Student: The target is a bacterial catechol 2,3-dioxygenase: MITLHHTHLMATDIDATIAFWRNGFDAEVVYDTEFAGARNVFLRIGTGRIHLYDQPPKTMGQGTVHHIGIQTDELDALVRHLRQLGVSVTDIRRHPTADYAMAEGPDHLLIELFHPHTVPPELRDYFS

The starting binder is a nanobody, numbered sequentially rather than by an antibody scheme: QVQLVESGGGLVQPGGSLRLSCAASGIDFSISTVGWYRQAPGKQRELVARSFGPISIRYADSVKGRFTISRDNDKSTVYLQMNSLKPEDTAVYYCNIALYSGKEGLVIDSWGQGTQVTVSS

Predicted structure:
Amino acid sequence: MITLHHTHLMATDIDATIAFWRNGFDAEVVYDTEFAGARNVFLRIGTGRIHLYDQPPKTMGQGTVHHIGIQTDELDALVRHLRQLGVSVTDIRRHPTADYAMAEGPDHLLIELFHPHTVPPELRDYFS
Amino acid sequence: QVQLVESGGGLVQPGGSLRLSCAASGIDFSISTVGWYRQAPGKQRELVARSFGPISIRYADSVKGRFTISRDNDKSTVYLQMNSLKPEDTAVYYCNIALYSGKEGLVIDSWGQGTQVTVSS
């Protein structure tokens, strides 16, 4: 069996990055230890997984990984909440099948916030 | 400076109820993530219930249906109503408050001193 398990992010300030995910996205810290001389933290967000390593990234912002996607059924509330926390978030773009906005996380990580609301029957399990 | 004052712990018989309170000062409570954790002797601290900003609430599976977290933003206070208590709920209960501010670079992750809950016949 092969599965995509997690995305691993480098963090310039791992405490700020942990707080960003906890307070912005209801992340749970599952594991917090040392690995290879620096702090290594596992987060869970719903069924998804983000790992953090306490080393600055070599480059910041977009590259081969353009963004990561966060699915929510509470998009308007999440955008308001993130803005109240001082996170930069674009206006919500509304489309016939889904709505989305883009947020900027620590170390200039680009995050897509999306809500698929009119999903064809054949895609229901994919967006569940 | 953030201050958290917990109250409401004590000794109760199995099947009984307690209500924990945690009053916060020095923080923008309404947008903070607030929660209750517990730690039994020799065990790691575990999540009991968490209020994620103004959006949603999460419970540990072991307490679903028995415990209710609530918040009063006007009083900057988070509560934990604990019903149908069991001996395995015996622990020190801690409140936690977390806030990230992207504008000010402010990071808060503060814990109360803890309040003992003992469930025993």

How does it sit?

Tutor: All structures and effects here are computed, with each outcome resting on a prediction model's rating of the interface rather than on measurement. The binder covers two target helices and their adjoining loops. In CDR1, Thr33 and the backbone of Ile31 hydrogen-bond to the target's Asn23. In CDR2, Phe52, Pro54 and Ile55 gather around the target's His81, while Arg50 and Arg58 form salt bridges with its Asp26 and Glu28. In CDR3, Tyr100 lies against a hydrophobic target patch around Phe20, and Asp109 pairs with the target's Arg22.

Student: What happens if the binder's serine 101 goes to valine?

Tutor: Ser101, in CDR3, only grazes the target's Leu85. Predicted binding is sharply reduced, and the model cannot place the variant reliably. Branched valine might restrict the loop, but so light a contact explains little.

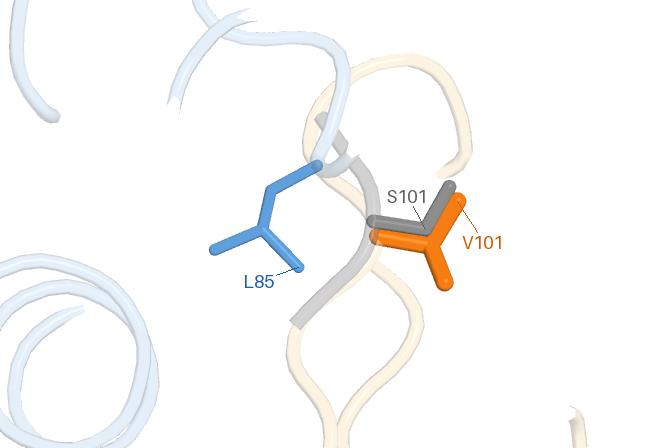
Serine 101 to valine beside target Leu85, with the old side chain gray, the new one orange and target residues blue. These views use one predicted model apiece and draw its polar contacts as dashes; the discussion ignores those that don't recur across predictions.

Student: What about threonine 33 to leucine, proline 54 to serine and tyrosine 100 to aspartate together?

Tutor: Thr33 bonds to the target's Asn23, Pro54 rests on its His81, and Tyr100 covers its Ala16, Ala19, Phe20 and Val87. The modelled interaction gets much weaker, with no dependable placement. A charge should suit that hydrophobic patch poorly, though no single mutation can be blamed.

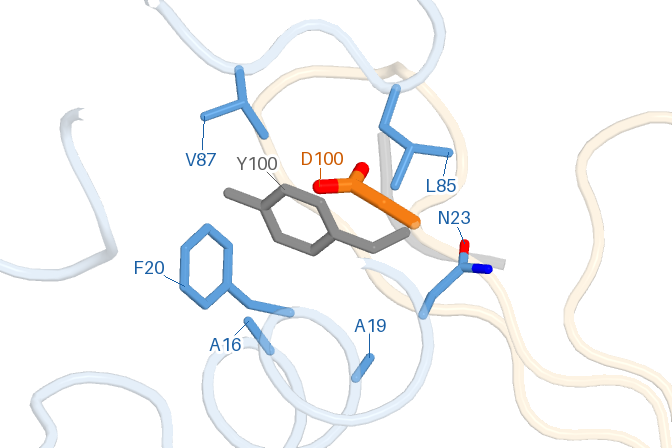
Tyrosine 100 to aspartate, overlaid on the earlier pose, with target Ala16, Ala19, Phe20 and Val87.

Student: And lysine 103 to arginine?

Tutor: Lys103, in CDR3, leans on the target's Gly86. Predicted binding falls steeply, and the binder's position becomes uncertain. The charge is preserved, and the contacts offer no explanation.

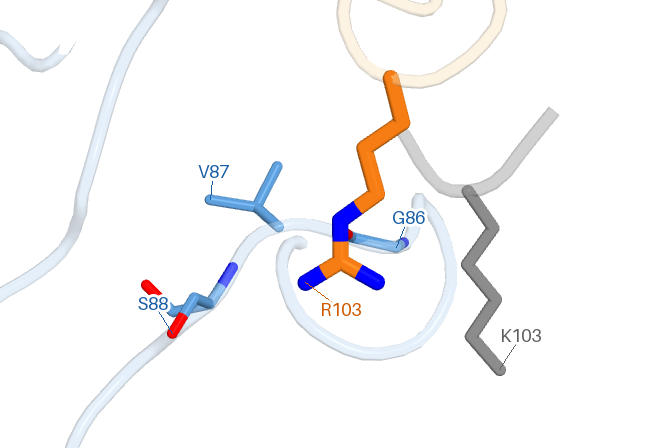
Lysine 103 to arginine, overlaid on the earlier pose, near target Gly86, Val87 and Ser88.

Student: Suppose we combine threonine 33 to serine, glycine 102 to glutamate and aspartate 109 to isoleucine?

Tutor: Thr33 bonds to the target's Asn23, Gly102 bonds backbone to backbone with its Leu85, and Asp109 pairs with its Arg22. Predicted binding is greatly reduced, without a trustworthy structure. Isoleucine cannot keep the salt bridge and glutamate may strain the loop, but their shares are unknown.

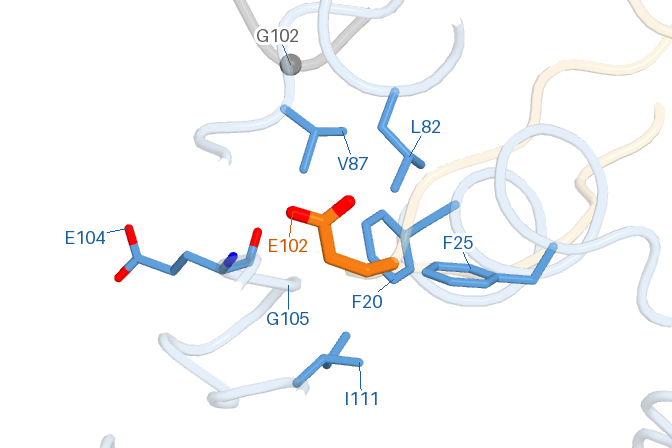
Glycine 102 to glutamate, overlaid on the earlier pose, with target Phe20, Phe25, Leu82 and Val87.

Student: How about glycine 53 to arginine with leucine 99 to aspartate?

Tutor: Gly53 in CDR2 brushes the target's His81, and Leu99 in CDR3 skims its Asn23 and Leu85. The modelled interaction weakens drastically, and no clear arrangement emerges. Either new charge could disturb its loop.

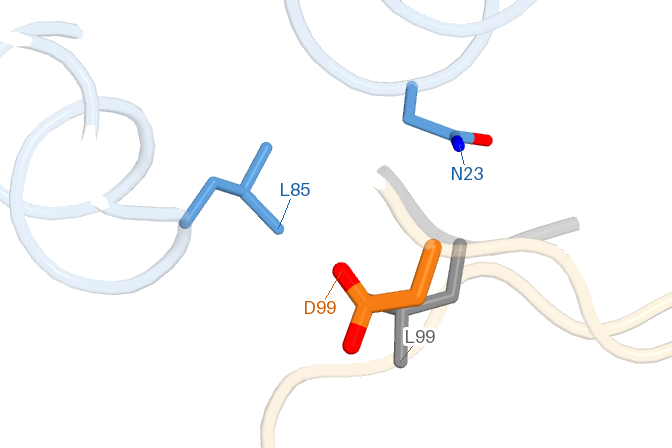
Leucine 99 to aspartate beside target Asn23 and Leu85.

Student: What does serine 32 to asparagine do?

Tutor: Ser32, in CDR1, makes slight contact with the target's Asn23. Predicted binding drops a long way, leaving the docking in doubt. Perhaps a larger side chain unsettles binder Ile31 and Thr33, which both bond to that asparagine.

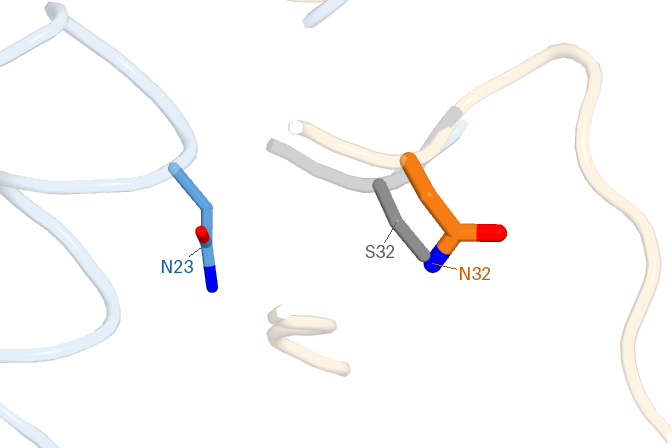
Serine 32 to asparagine beside target Asn23.

Student: And glycine 53 to proline together with lysine 103 to arginine?

Tutor: Gly53 brushes the target's His81, and Lys103 leans on its Gly86. Predicted binding is greatly improved, and this becomes the baseline. Arg103 keeps the Gly86 contact and hydrogen-bonds to the backbone of the target's Arg83 and Gln84, at a helix end where free carbonyls suit a positive donor. Pro53 still only brushes His81, and binder Ile55 loses its hold there. Since arginine alone fares badly, proline matters in this pairing, possibly by stiffening CDR2. Its effect alone is unknown.

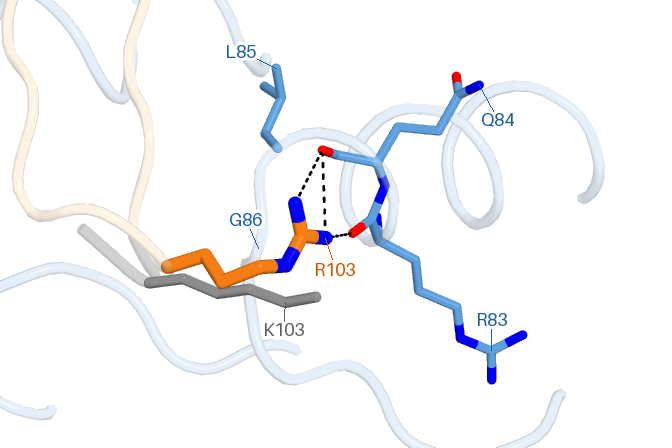
Lysine 103 to arginine with target Arg83, Gln84, Leu85 and Gly86.

Student: From there, what about alanine 98 to asparagine and arginine 103 to leucine?

Tutor: The backbone of Ala98, in CDR3, bonds to the target's Asn23, and Arg103 caps the helix end. The modelled interaction gets far weaker, with no reliable fit. Leucine cannot donate those capping bonds, and asparagine might crowd position 98.

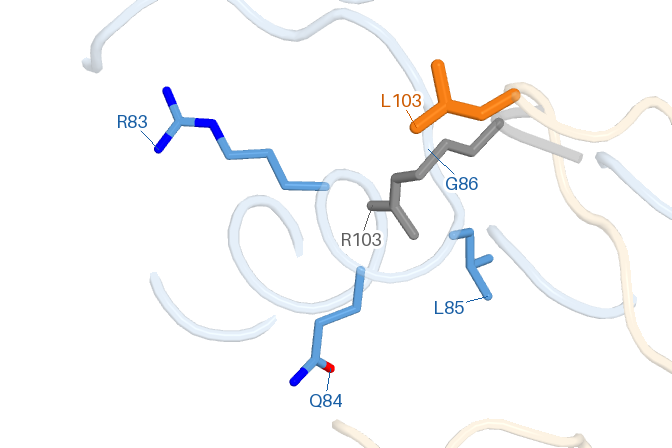
Arginine 103 to leucine with target Arg83, Gln84, Leu85 and Gly86.

Student: What of serine 56 to threonine with leucine 99 to isoleucine?

Tutor: Ser56 in CDR2 grazes the target's Asp26, and Leu99 skims its Ala19, Asn23 and Leu85. Predicted binding is heavily reduced, and the placement is unsure. Both mutations add branching beside the backbone, which might alter loop shape, but the contacts don't settle it.

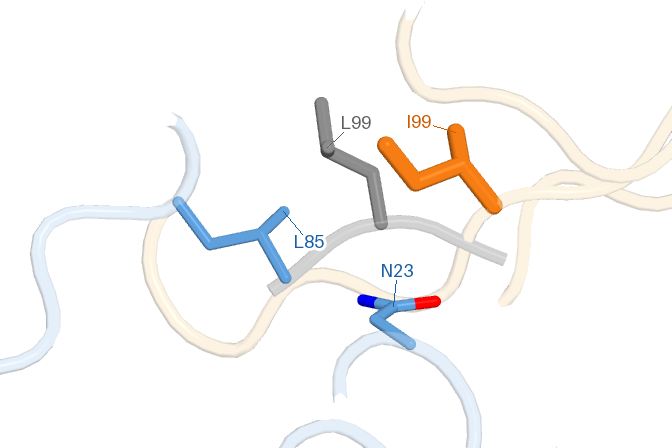
Leucine 99 to isoleucine beside target Asn23 and Leu85.

Student: And serine 32 to aspartate with arginine 103 to threonine?

Tutor: Ser32 sits lightly against the target's Asn23, while Arg103 bonds to its Arg83 and Gln84. The modelled interaction gets much weaker, and the model settles on no position. Threonine is probably too short to cap the helix, but position 32 has already proved sensitive, so either could be responsible.

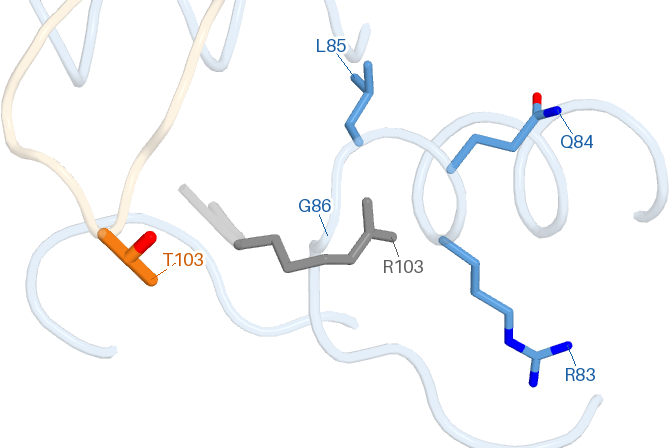
Arginine 103 to threonine, overlaid on the earlier pose, with target Arg83 through Gly86.

Student: What if proline 54 goes to tyrosine?

Tutor: Pro54 rests on the target's His81. Predicted binding is reduced by a wide margin. Tyr54 gives up that contact and merely grazes the target's Gln84, suggesting that a large ring fits poorly against this helix.

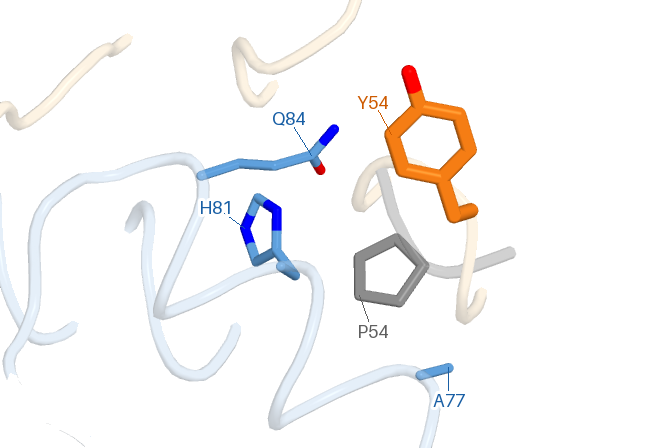
Proline 54 to tyrosine with target Ala77, His81 and Gln84.

Student: How does leucine 99 to glutamate fare with arginine 103 to lysine?

Tutor: Leu99 skims the target's Ala19, Asn23 and Leu85, and Arg103 caps its helix. The modelled interaction weakens severely, with no credible docking. Lysine may bridge the carbonyls less well, but the new charge at 99 keeps this step from isolating arginine's value.

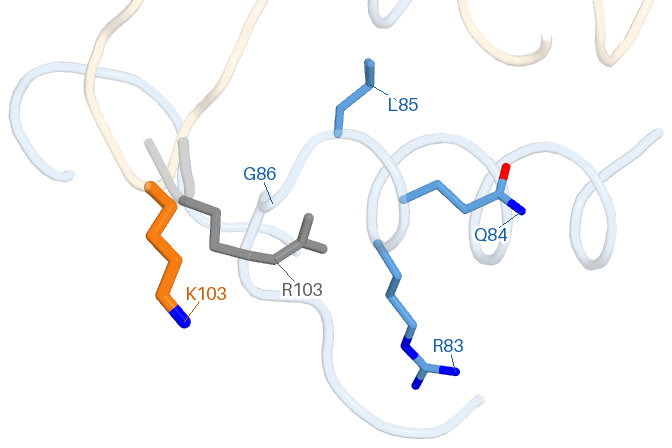
Arginine 103 to lysine with target Arg83, Gln84, Leu85 and Gly86.

Student: And proline 53 to tryptophan with asparagine 96 to histidine?

Tutor: Pro53 brushes the target's His81, and Asn96 in CDR3 hydrogen-bonds to its Arg22. Predicted binding plunges, and the arrangement is unresolved. Losing proline's rigidity, adding bulk or disturbing the Arg22 bond could each contribute.

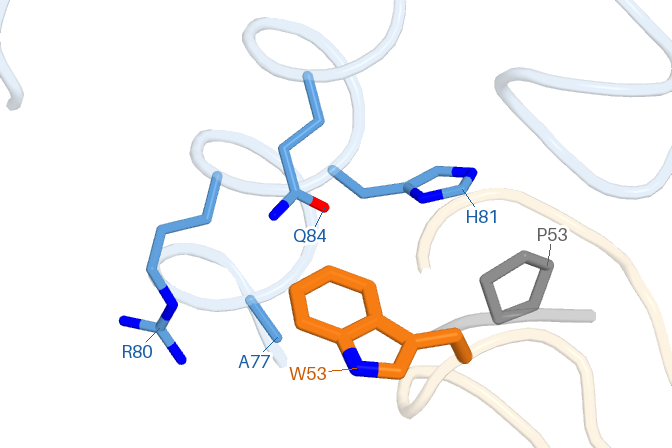
Proline 53 to tryptophan with target Ala77, Arg80, His81 and Gln84.

Student: What about phenylalanine 52 to leucine?

Tutor: Phe52 lies across the target's Asn23, Gly24, Phe25, Asp26 and His81. The modelled interaction gets far weaker. Leu52 keeps only Asn23 and Asp26. Binder Ile55 regains the target's His81 and Ser56 bonds to its Asp26, but Asn96 loses its Arg22 and Tyr100 its Val87. With these neighbors, leucine apparently leaves the site underfilled.

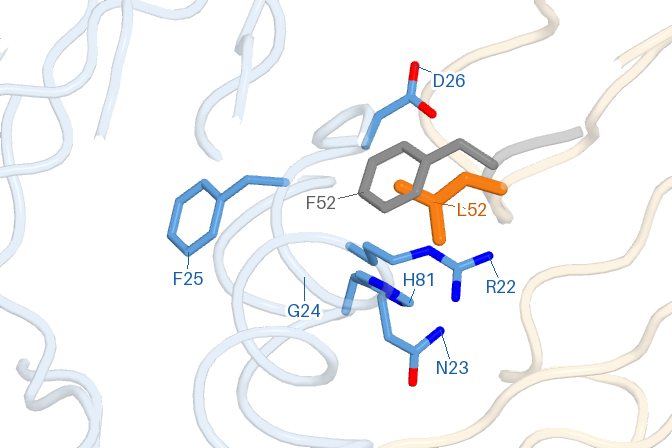
Phenylalanine 52 to leucine with target Arg22 through Asp26 and His81.

Student: And glycine 102 to aspartate?

Tutor: Gly102 shares a backbone hydrogen bond with the target's Leu85. Predicted binding is markedly reduced. That bond survives, but binder Tyr100 slips off the target's Val87. The loop may need glycine's freedom or small size to seat its neighbors.

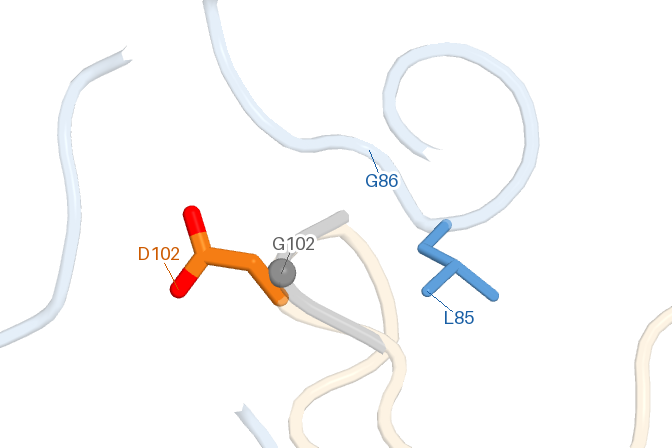
Glycine 102 to aspartate beside target Leu85 and Gly86.

Student: What does alanine 98 to glycine do?

Tutor: Ala98 bonds through its backbone to the target's Asn23. The modelled interaction gets stronger, making this the baseline. Gly98 only grazes Asn23, and binder Ile31 and Tyr100 also lose their backbone bonds to it. Binder Arg50 gains a hydrogen bond to the backbone of the target's Arg22, though this brings like charges close. Removing the methyl may let the binder resettle, but the contacts don't clearly explain the gain.

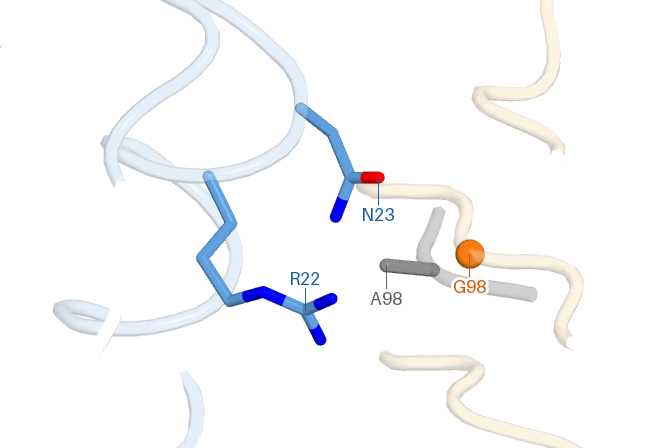
Alanine 98 to glycine beside target Arg22 and Asn23.

Student: How about proline 54 to serine, isoleucine 55 to leucine and serine 101 to asparagine?

Tutor: Pro54 now rests on the target's Ala77 and His81, Ile55 has no stable contact, and Ser101 grazes its Leu85. Predicted binding is reduced, so the baseline stays. Leu55 nestles against the target's Glu74, Ala77, Leu78 and His81, while Ser54 touches His81 and bonds to Gln84. Asn101 skims its Leu85 and Gly86. Binder Tyr37 and Ser56 gain bonds to the target's Arg22 and Glu74, respectively. However, Phe52 loses the target's Gly24 and Phe25, and Ile31 its Gln84, which may outweigh the gains.

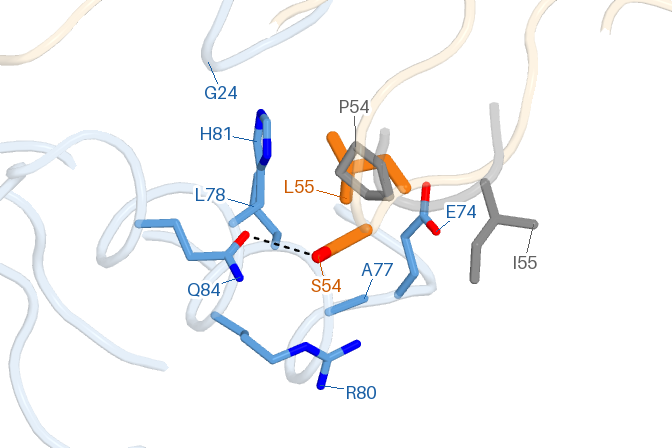
Isoleucine 55 to leucine and proline 54 to serine with target Glu74, Ala77, Leu78, His81 and Gln84.

Student: And phenylalanine 52 to leucine, proline 54 to serine and isoleucine 55 to leucine?

Tutor: Phe52 spans the target's Asn23 through Asp26 and His81, Pro54 rests on its Ala77 and His81, and Ile55 has no lasting contact. Predicted binding is improved, and all three mutations are kept. Leu52 now retains phenylalanine's whole footprint, Leu55 covers the target's Glu74, Ala77, Leu78 and His81, and Ser54 just brushes Ala77. Binder Tyr37 bonds to the target's Arg22, Arg50 leans on it, and the Ser56 backbone bonds to its Glu74, though Tyr100 loses its Val87. The smaller Leu52 may fit once its neighbors change. The previous step differs at both 52 and 101, so no single mutation earns the credit.

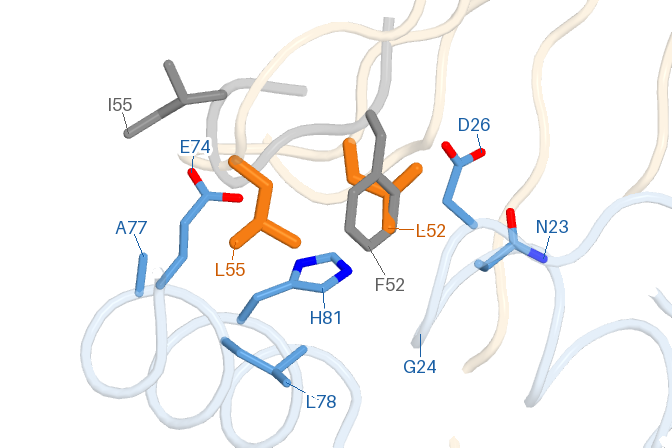
Phenylalanine 52 to leucine and isoleucine 55 to leucine with target Asn23, Asp26, Glu74, Leu78 and His81.

Student: Which design is best overall?

Tutor: That one, with a confidently modelled interface and predicted binding far above the start. It carries Leu52, Pro53, Ser54, Leu55, Gly98 and Arg103: QVQLVESGGGLVQPGGSLRLSCAASGIDFSISTVGWYRQAPGKQRELVARSLPSLSIRYADSVKGRFTISRDNDKSTVYLQMNSLKPEDTAVYYCNIGLYSGREGLVIDSWGQGTQVTVSS

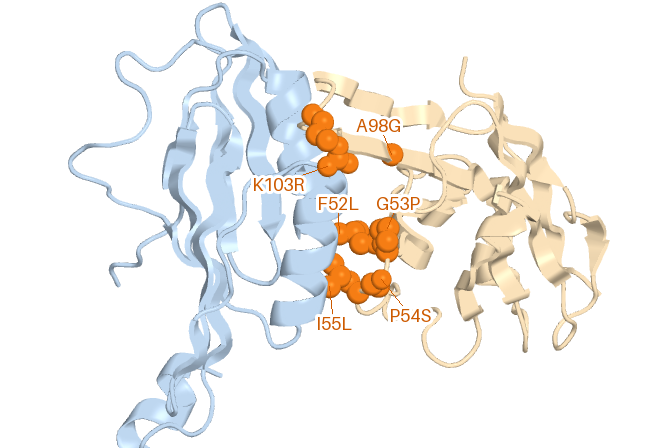
The final complex, with the target pale blue, the binder pale orange and changed side chains as orange spheres.

Student: So what does this target want from a binder?

Tutor: The predictions favor hydrophobic cover on both helices: binder Tyr100 and Val107 around the target's Ala19, Ile31 on its Gln84 and Leu85, and Leu52, Pro53 and Leu55 around its His81. Polar partners surround these patches. The target's Arg22 takes Asp109 and framework Tyr37, its Asn23 takes Thr33, its Asp26 takes Arg50 and Arg58, and its Glu74 takes Ser56. At the helix end, they favor Arg103, in company with Pro53, reaching the target's backbone carbonyls.

They also favor glycine at binder positions 98 and 102. They argue against tyrosine at 54, asparagine at 32, valine at 101 and, less directly, replacing Leu99, so even light contacts deserve caution. Above all, they favor combinations: Arg103 and Leu52 each reduce predicted binding when introduced alone, yet both belong to the best design.